The starting design is a 123-residue nanobody directed at a RelE/ParE family toxin from a type II toxin-antitoxin system of Rhodobacterales.

Target sequence: MKLHLKPRARADLLAIRAWGEDTWGPQRSREFLEGLIEAIERLLEFPHLGRARPAFFPGLRSIRYRGYVIFYIPEADRIEVIAVLHERRNQAALDFASRVEES

Starting nanobody: QVQLQESGGGLVQAGGSLRLSCTASGRVDSILFMGWFRQAPGKEREFVATVFWRFGFTDYADSVKGRFTISRDNAKNTVYLQMNSLKPEDTAVYYCAARPKDQFGRNFAGYYWGQGTQVTVSS

Co-folded model of the target and the binder:
Amino acid sequence: MKLHLKPRARADLLAIRAWGEDTWGPQRSREFLEGLIEAIERLLEFPHLGRARPAFFPGLRSIRYRGYVIFYIPEADRIEVIAVLHERRNQAALDFASRVEES
Amino acid sequence: QVQLQESGGGLVQAGGSLRLSCTASGRVDSILFMGWFRQAPGKEREFVATVFWRFGFTDYADSVKGRFTISRDNAKNTVYLQMNSLKPEDTAVYYCAARPKDQFGRNFAGYYWGQGTQVTVSS
């Protein structure tokens, strides 16, 4: 099984790293990013670990990591990571459909 | 349980290019990422670039963005650092690093390290 980050999910991770650099410094920001990515990688072993989120998009699921929510879709041969958002951000359903359609 | 072997360092003029390689052996299936750090004389070891092993997410220090490119060859358990537009400030010992999965690492405590390869950029 493979992992795929949608383009804006990749951008989400870079933004989290940049915010963490400003807040904690570069080393602690990298450590946070490492743990976040490790949490994403557990979805390869446990594709249905997350909570179902059909109101946002059919097949969408989410897990939490330390104040962030990782949105993903498990497919037969891959995990599609759609978004990584702070838990207090607005989670509009239209944004998910647009992200799923990206290559 | 992971051994790292670097190569590709050397002396180069400013504006030149070098390509570093690092090959991992041992229990490589337990690695979260591989990457490069560097240490100039009298300075602390600093982050340069990483690539996450399973899905290829890459990250760079701001000082090298646009000039350095990290890549991986999964078949050879090897990462590369292509260093272009080199500056004298890039002079350092470059260390390959690997972080194992399920490790609470602070700073560099849980990383495997190579022996380092010297990069010298002359003006």

The nanobody's CDR2 loop lays Phe52, Phe55 and Phe57 on a largely hydrophobic patch formed by the target's helices and a strand. From CDR3, Arg99 and Lys101 form salt bridges along the target's acidic stripe of Glu34, Glu38 and Glu41. Numbering runs sequentially along each chain, not by an antibody scheme, and all replacements are in the nanobody. Every structure and binding change here is a computer prediction, not an observation.

## Design 1: Phe55→Val

Phe55 rests against the target's Leu3, Leu5, Ile37 and Glu41. What happens with a smaller hydrophobic side chain?

Result: Computed binding goes up, and this becomes the incumbent. Valine keeps the same partners, while the nanobody's Arg54 reaches target Leu44 and its Phe57 reaches target Leu33. Less bulk may let the loop settle closer.

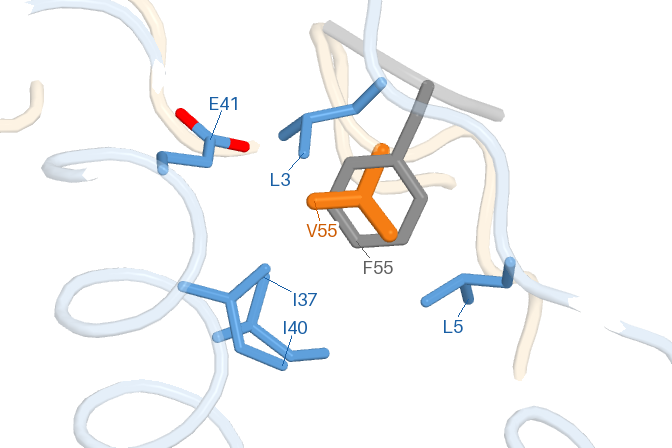
Phe55→Val beside target Leu3, Leu5, Ile37 and Glu41, with the old side chain gray, the new one orange and target residues blue. Here and below, any dashes link polar atoms that lie close in one sampled model; the text counts only contacts that most of the models share.

## Design 2: Asp59→Arg and Arg99→Asn

Asp59 forms a salt bridge with target Arg17, and Arg99 with target Glu34. How does changing both charges play out?

Result: The design is far inferior by the score, with no reliable pose. Placing arginine near arginine and removing a glutamate's partner could each hurt, but their effects cannot be separated.

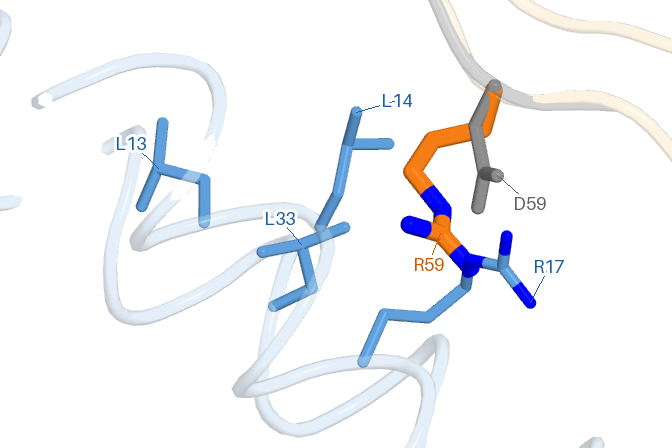
Asp59→Arg near target Arg17 and Leu33, with the variant laid onto the earlier design's pose.

## Design 3: Val55→Thr

Val55 sits against target Leu3, Leu5, Ile37 and Glu41. Does it matter if a methyl becomes a hydroxyl?

Result: Computed binding goes down sharply. Threonine only grazes those residues. Since its shape resembles valine's, the likely problem is polarity in a greasy spot.

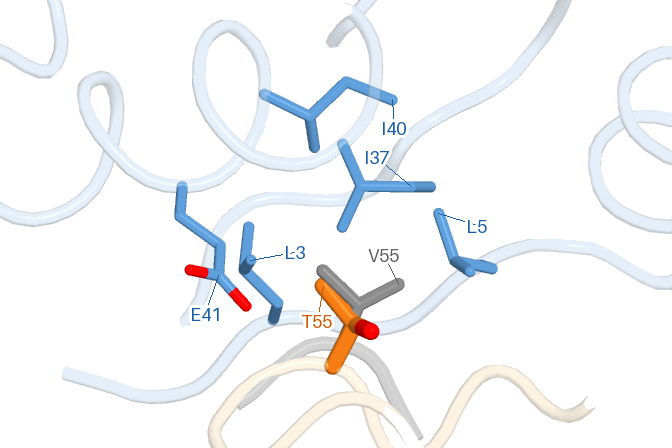
Val55→Thr among target Leu3, Leu5, Ile37 and Glu41.

## Design 4: Asp59→Glu

Asp59 pairs with target Arg17. What does a longer acid do?

Result: It is inferior by the score. Glutamate keeps the salt bridge and adds contact with target Leu33, but Val55 loses target Glu41. The extra length may nudge the loop out of place.

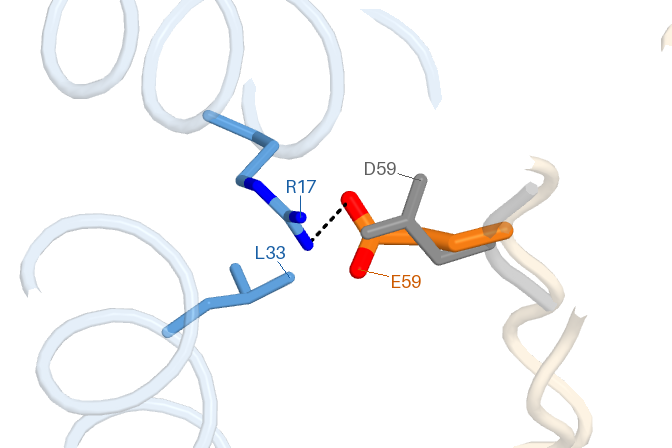
Asp59→Glu beside target Arg17 and Leu33.

## Design 5: Asp102→Lys

In the incumbent, Asp102 only brushes target Glu38. What follows from reversing its charge?

Result: Computed binding is essentially unchanged, so the incumbent stays. Lysine lies against that glutamate and makes a backbone hydrogen bond to it, but forms no salt bridge.

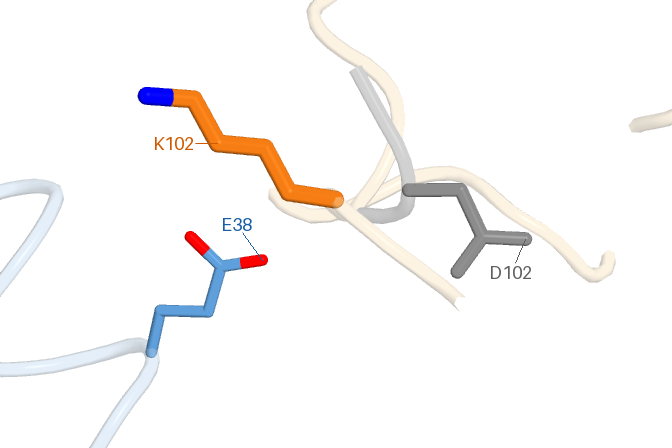
Asp102→Lys next to target Glu38.

## Design 6: Phe57→Ile

Phe57 spreads across target Leu5, Arg10, Leu13, Leu14, Leu33 and Ile37. How does a compact, branched side chain compare?

Result: The design is superior by the score and takes over as incumbent. Isoleucine keeps only target Leu13, and the pose shifts. Some contacts go, but Leu32 gains target Ile37, Phe52 gains target Leu33, and Arg54 forms a salt bridge with target Glu41. The benefit probably comes from this reseating.

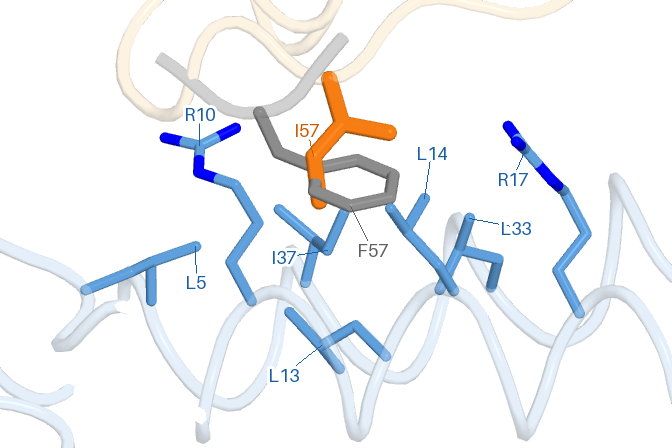
Phe57→Ile with target Leu5, Arg10, Leu13, Leu14, Leu33 and Ile37.

## Design 7: Arg54→His

Arg54 now lies against target Glu41 and pairs with its charge. What if histidine stands there?

Result: Computed binding goes down. Histidine still touches the glutamate, but it is shorter and mostly neutral, and the missing salt bridge is the likely cost.

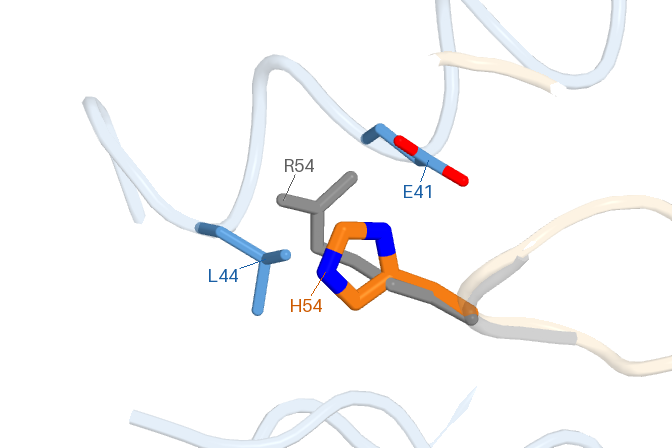
Arg54→His near target Glu41 and Leu44.

## Design 8: Phe52→Ile

Phe52 covers target Leu33, Glu34 and Ile37. How does this site take to losing its ring?

Result: The score puts it far below the incumbent. Isoleucine misses target Glu34, Leu32 and Val55 both lose target Ile37, and Ile57 loses target Leu13. The ring seems to support the surrounding hydrophobic cluster.

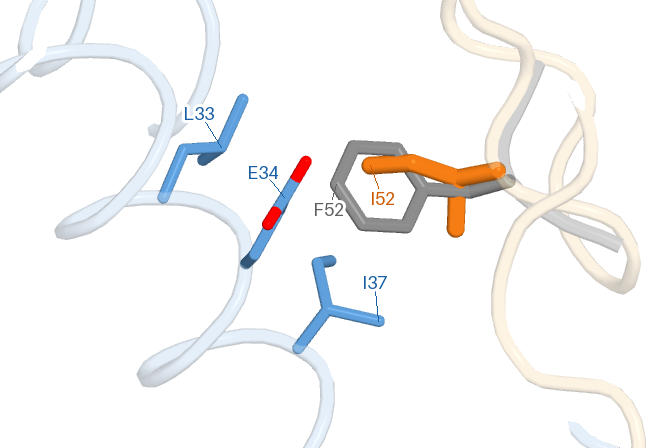
Phe52→Ile against target Leu33, Glu34 and Ile37.

## Design 9: Lys101→Gly

Lys101 also forms a salt bridge with target Glu41. What is the effect of removing its side chain?

Result: Computed binding holds about level, and the incumbent stays. Glycine only skims target Glu38, while Arg54 picks up target Leu44. This bridge looks dispensable, perhaps because Arg54 already serves the same glutamate.

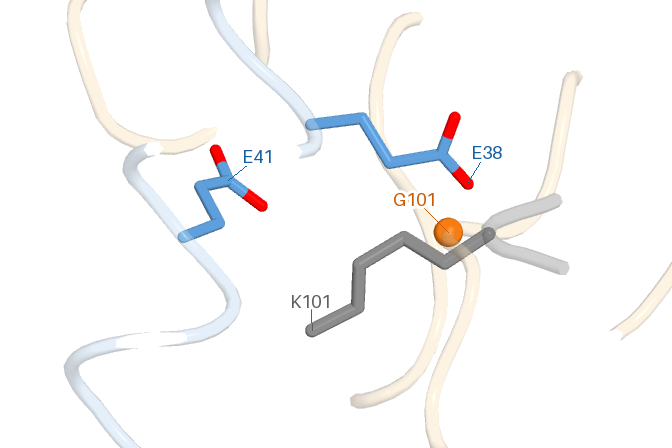
Lys101→Gly near target Glu38 and Glu41.

## Design 10: Arg54→Phe

How does an aromatic ring compare with Arg54, which both touches and pairs with target Glu41?

Result: It is far inferior by the score. Phenylalanine touches the glutamate without balancing its charge, and Arg99 loses its bridge to target Glu38. Packing alone appears insufficient here.

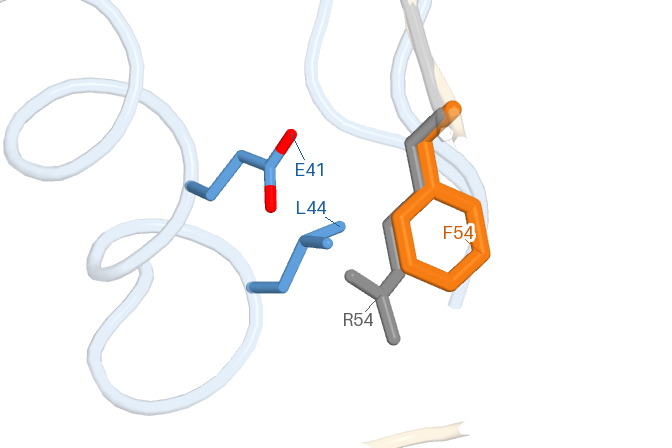
Arg54→Phe near target Glu41 and Leu44.

## Design 11: Leu32→Lys

Leu32, in CDR1, contacts target Glu34, Ile37 and Glu38. What does a positive charge do among these acids?

Result: Computed binding drops steeply. Lysine touches only target Glu38, without a salt bridge. The pose shifts, breaking Arg54's bridge to target Glu41 and Thr58's backbone hydrogen bond to target Arg17. Leucine's hydrophobic fit probably matters more than the nearby charges.

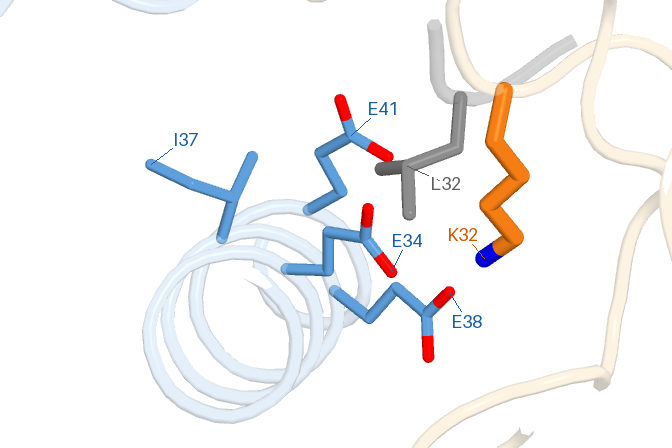
Leu32→Lys with target Glu34, Ile37, Glu38 and Glu41.

## Design 12: Arg54→Tyr and Asp59→Asn

Arg54 pairs with target Glu41, while Asp59 now bridges target Arg17 and Arg30, close to the like-charged target Glu21. What if both become neutral?

Result: The pair is inferior by the score. Tyrosine touches target Glu41, and asparagine hydrogen-bonds to target Arg17 and touches target Arg30. Their salt bridges are gone, as is Arg99's to target Glu38. Lost charge pairing is a plausible cause, though neither replacement can be singled out.

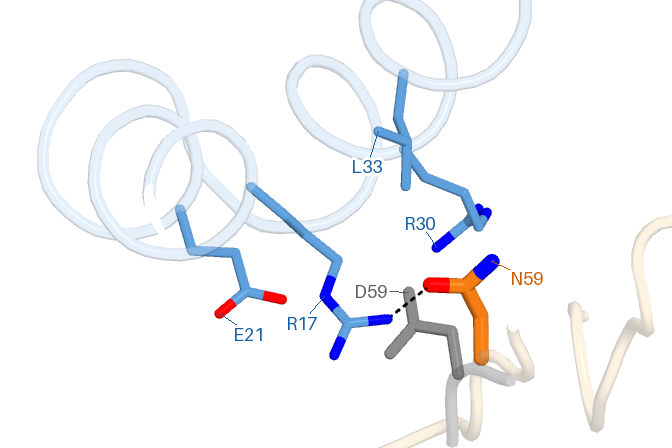
Asp59→Asn among target Arg17, Glu21, Arg30 and Leu33.

## Design 13: Asp102→Lys

In the present pose, Asp102 makes a backbone hydrogen bond to target Glu38, bringing like charges close. How does lysine fare in this setting?

Result: Computed binding goes up, giving a new incumbent, although Arg99 loses its bridge to target Glu38. Lysine keeps the hydrogen bond and rests against the glutamate. It probably relieves a repulsion that was scarcely present when Design 5 tested the same replacement.

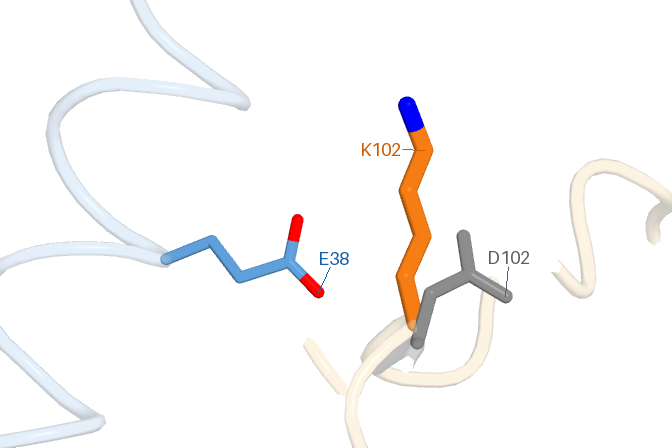
Asp102→Lys beside target Glu38.

## Design 14: Phe52→Leu and Arg54→Ser

Phe52 lies on target Leu33, Glu34 and Ile37, and Arg54 bridges to target Glu41. What comes of shrinking both?

Result: By the score, the design is far inferior. Leucine misses target Glu34, and serine offers target Glu41 a hydrogen bond in place of the bridge. Val55 also loses target Ile37, and Lys101 no longer packs against target Glu41. Either replacement could contribute.

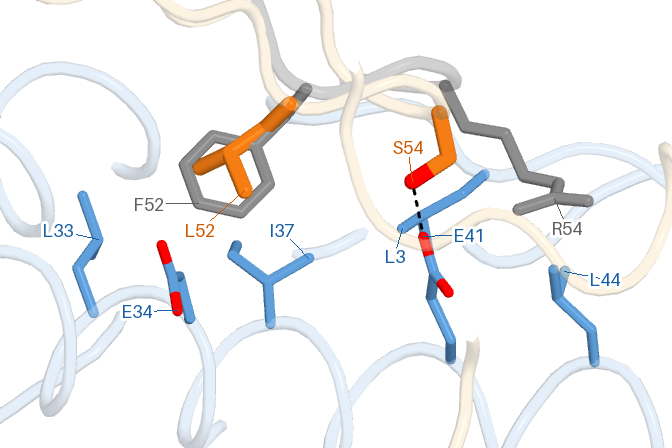
Phe52→Leu and Arg54→Ser near target Leu33, Glu34, Ile37 and Glu41.

## Design 15: Arg54→Ser

With Phe52 left in place, what does serine do instead of the arginine paired with target Glu41?

Result: Computed binding again goes down sharply, so this replacement alone suffices for a large loss. Serine hydrogen-bonds to the glutamate, and Lys101 again loses its packing there. A short, neutral donor seems a poor substitute for arginine's reach and charge.

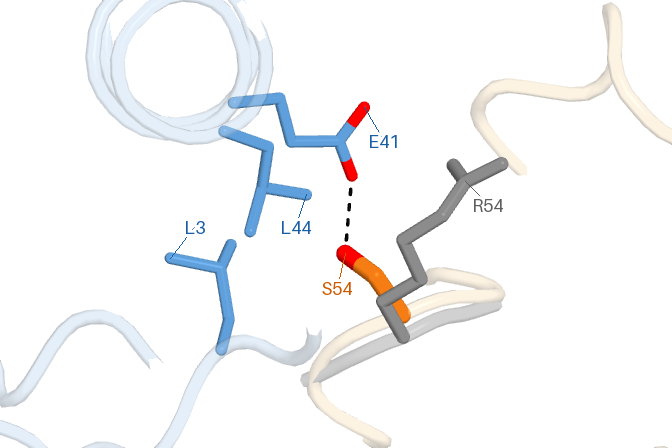
Arg54→Ser with target Leu3, Glu41 and Leu44.

## Design 16: Phe33→Val and Gln103→Tyr

Phe33 contacts target Glu34, while Gln103 only grazes target Glu45. How do a smaller residue at the first site and a larger one at the second combine?

Result: The design is superior by the score and becomes the incumbent. Valine still touches target Glu34, and tyrosine remains peripheral. Arg99 now packs against target Glu34 and regains its bridge to target Glu38, and Tyr111 hydrogen-bonds to target Glu34, though Asp59 loses its bridge to target Arg30. Removing the ring may make room for CDR3, but the credit cannot be assigned to either replacement.

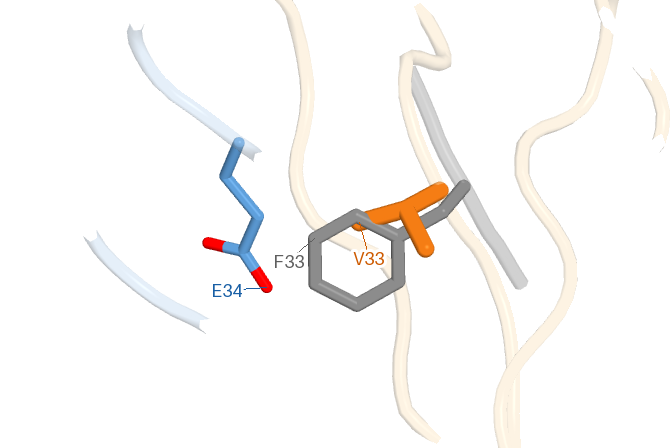
Phe33→Val next to target Glu34.

## What this target wants

Design 16 is the best overall, far superior to the start by the score and with a confidently predicted interface. It carries Phe33→Val, Phe55→Val, Phe57→Ile, Asp102→Lys and Gln103→Tyr.

Final nanobody: QVQLQESGGGLVQAGGSLRLSCTASGRVDSILVMGWFRQAPGKEREFVATVFWRVGITDYADSVKGRFTISRDNAKNTVYLQMNSLKPEDTAVYYCAARPKKYFGRNFAGYYWGQGTQVTVSS

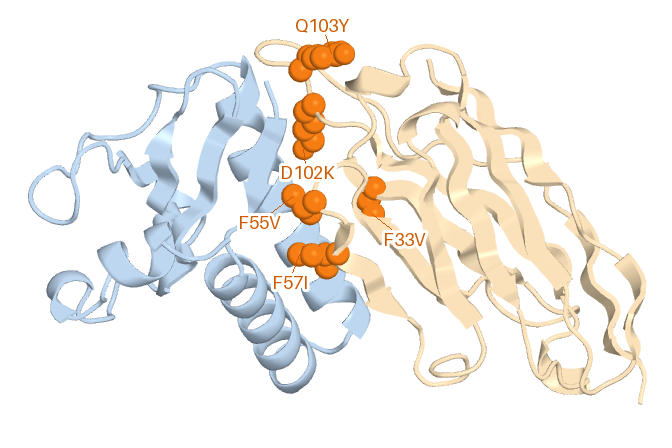
The final complex, with the target pale blue, the nanobody pale orange and side chains that differ from the start as orange spheres.

On the target's hydrophobic patch, including Leu3, Leu5, Leu13, Leu33 and Ile37, the predictions favor a nanobody with an aromatic ring at position 52, leucine at 32, and compact hydrophobic residues at 55 and 57. Along the acidic stripe they favor arginine at 54 for target Glu41 and, in the final pose, lysine over aspartate at 102. Arg99 and Tyr111 engage target Glu34, though neither was tested alone, while Lys101 appears optional. Facing target Arg17, aspartate at 59 is preferred to glutamate.

The predictions argue against polarity at 55, lysine at 32, losing the ring at 52 and neutral residues at 54.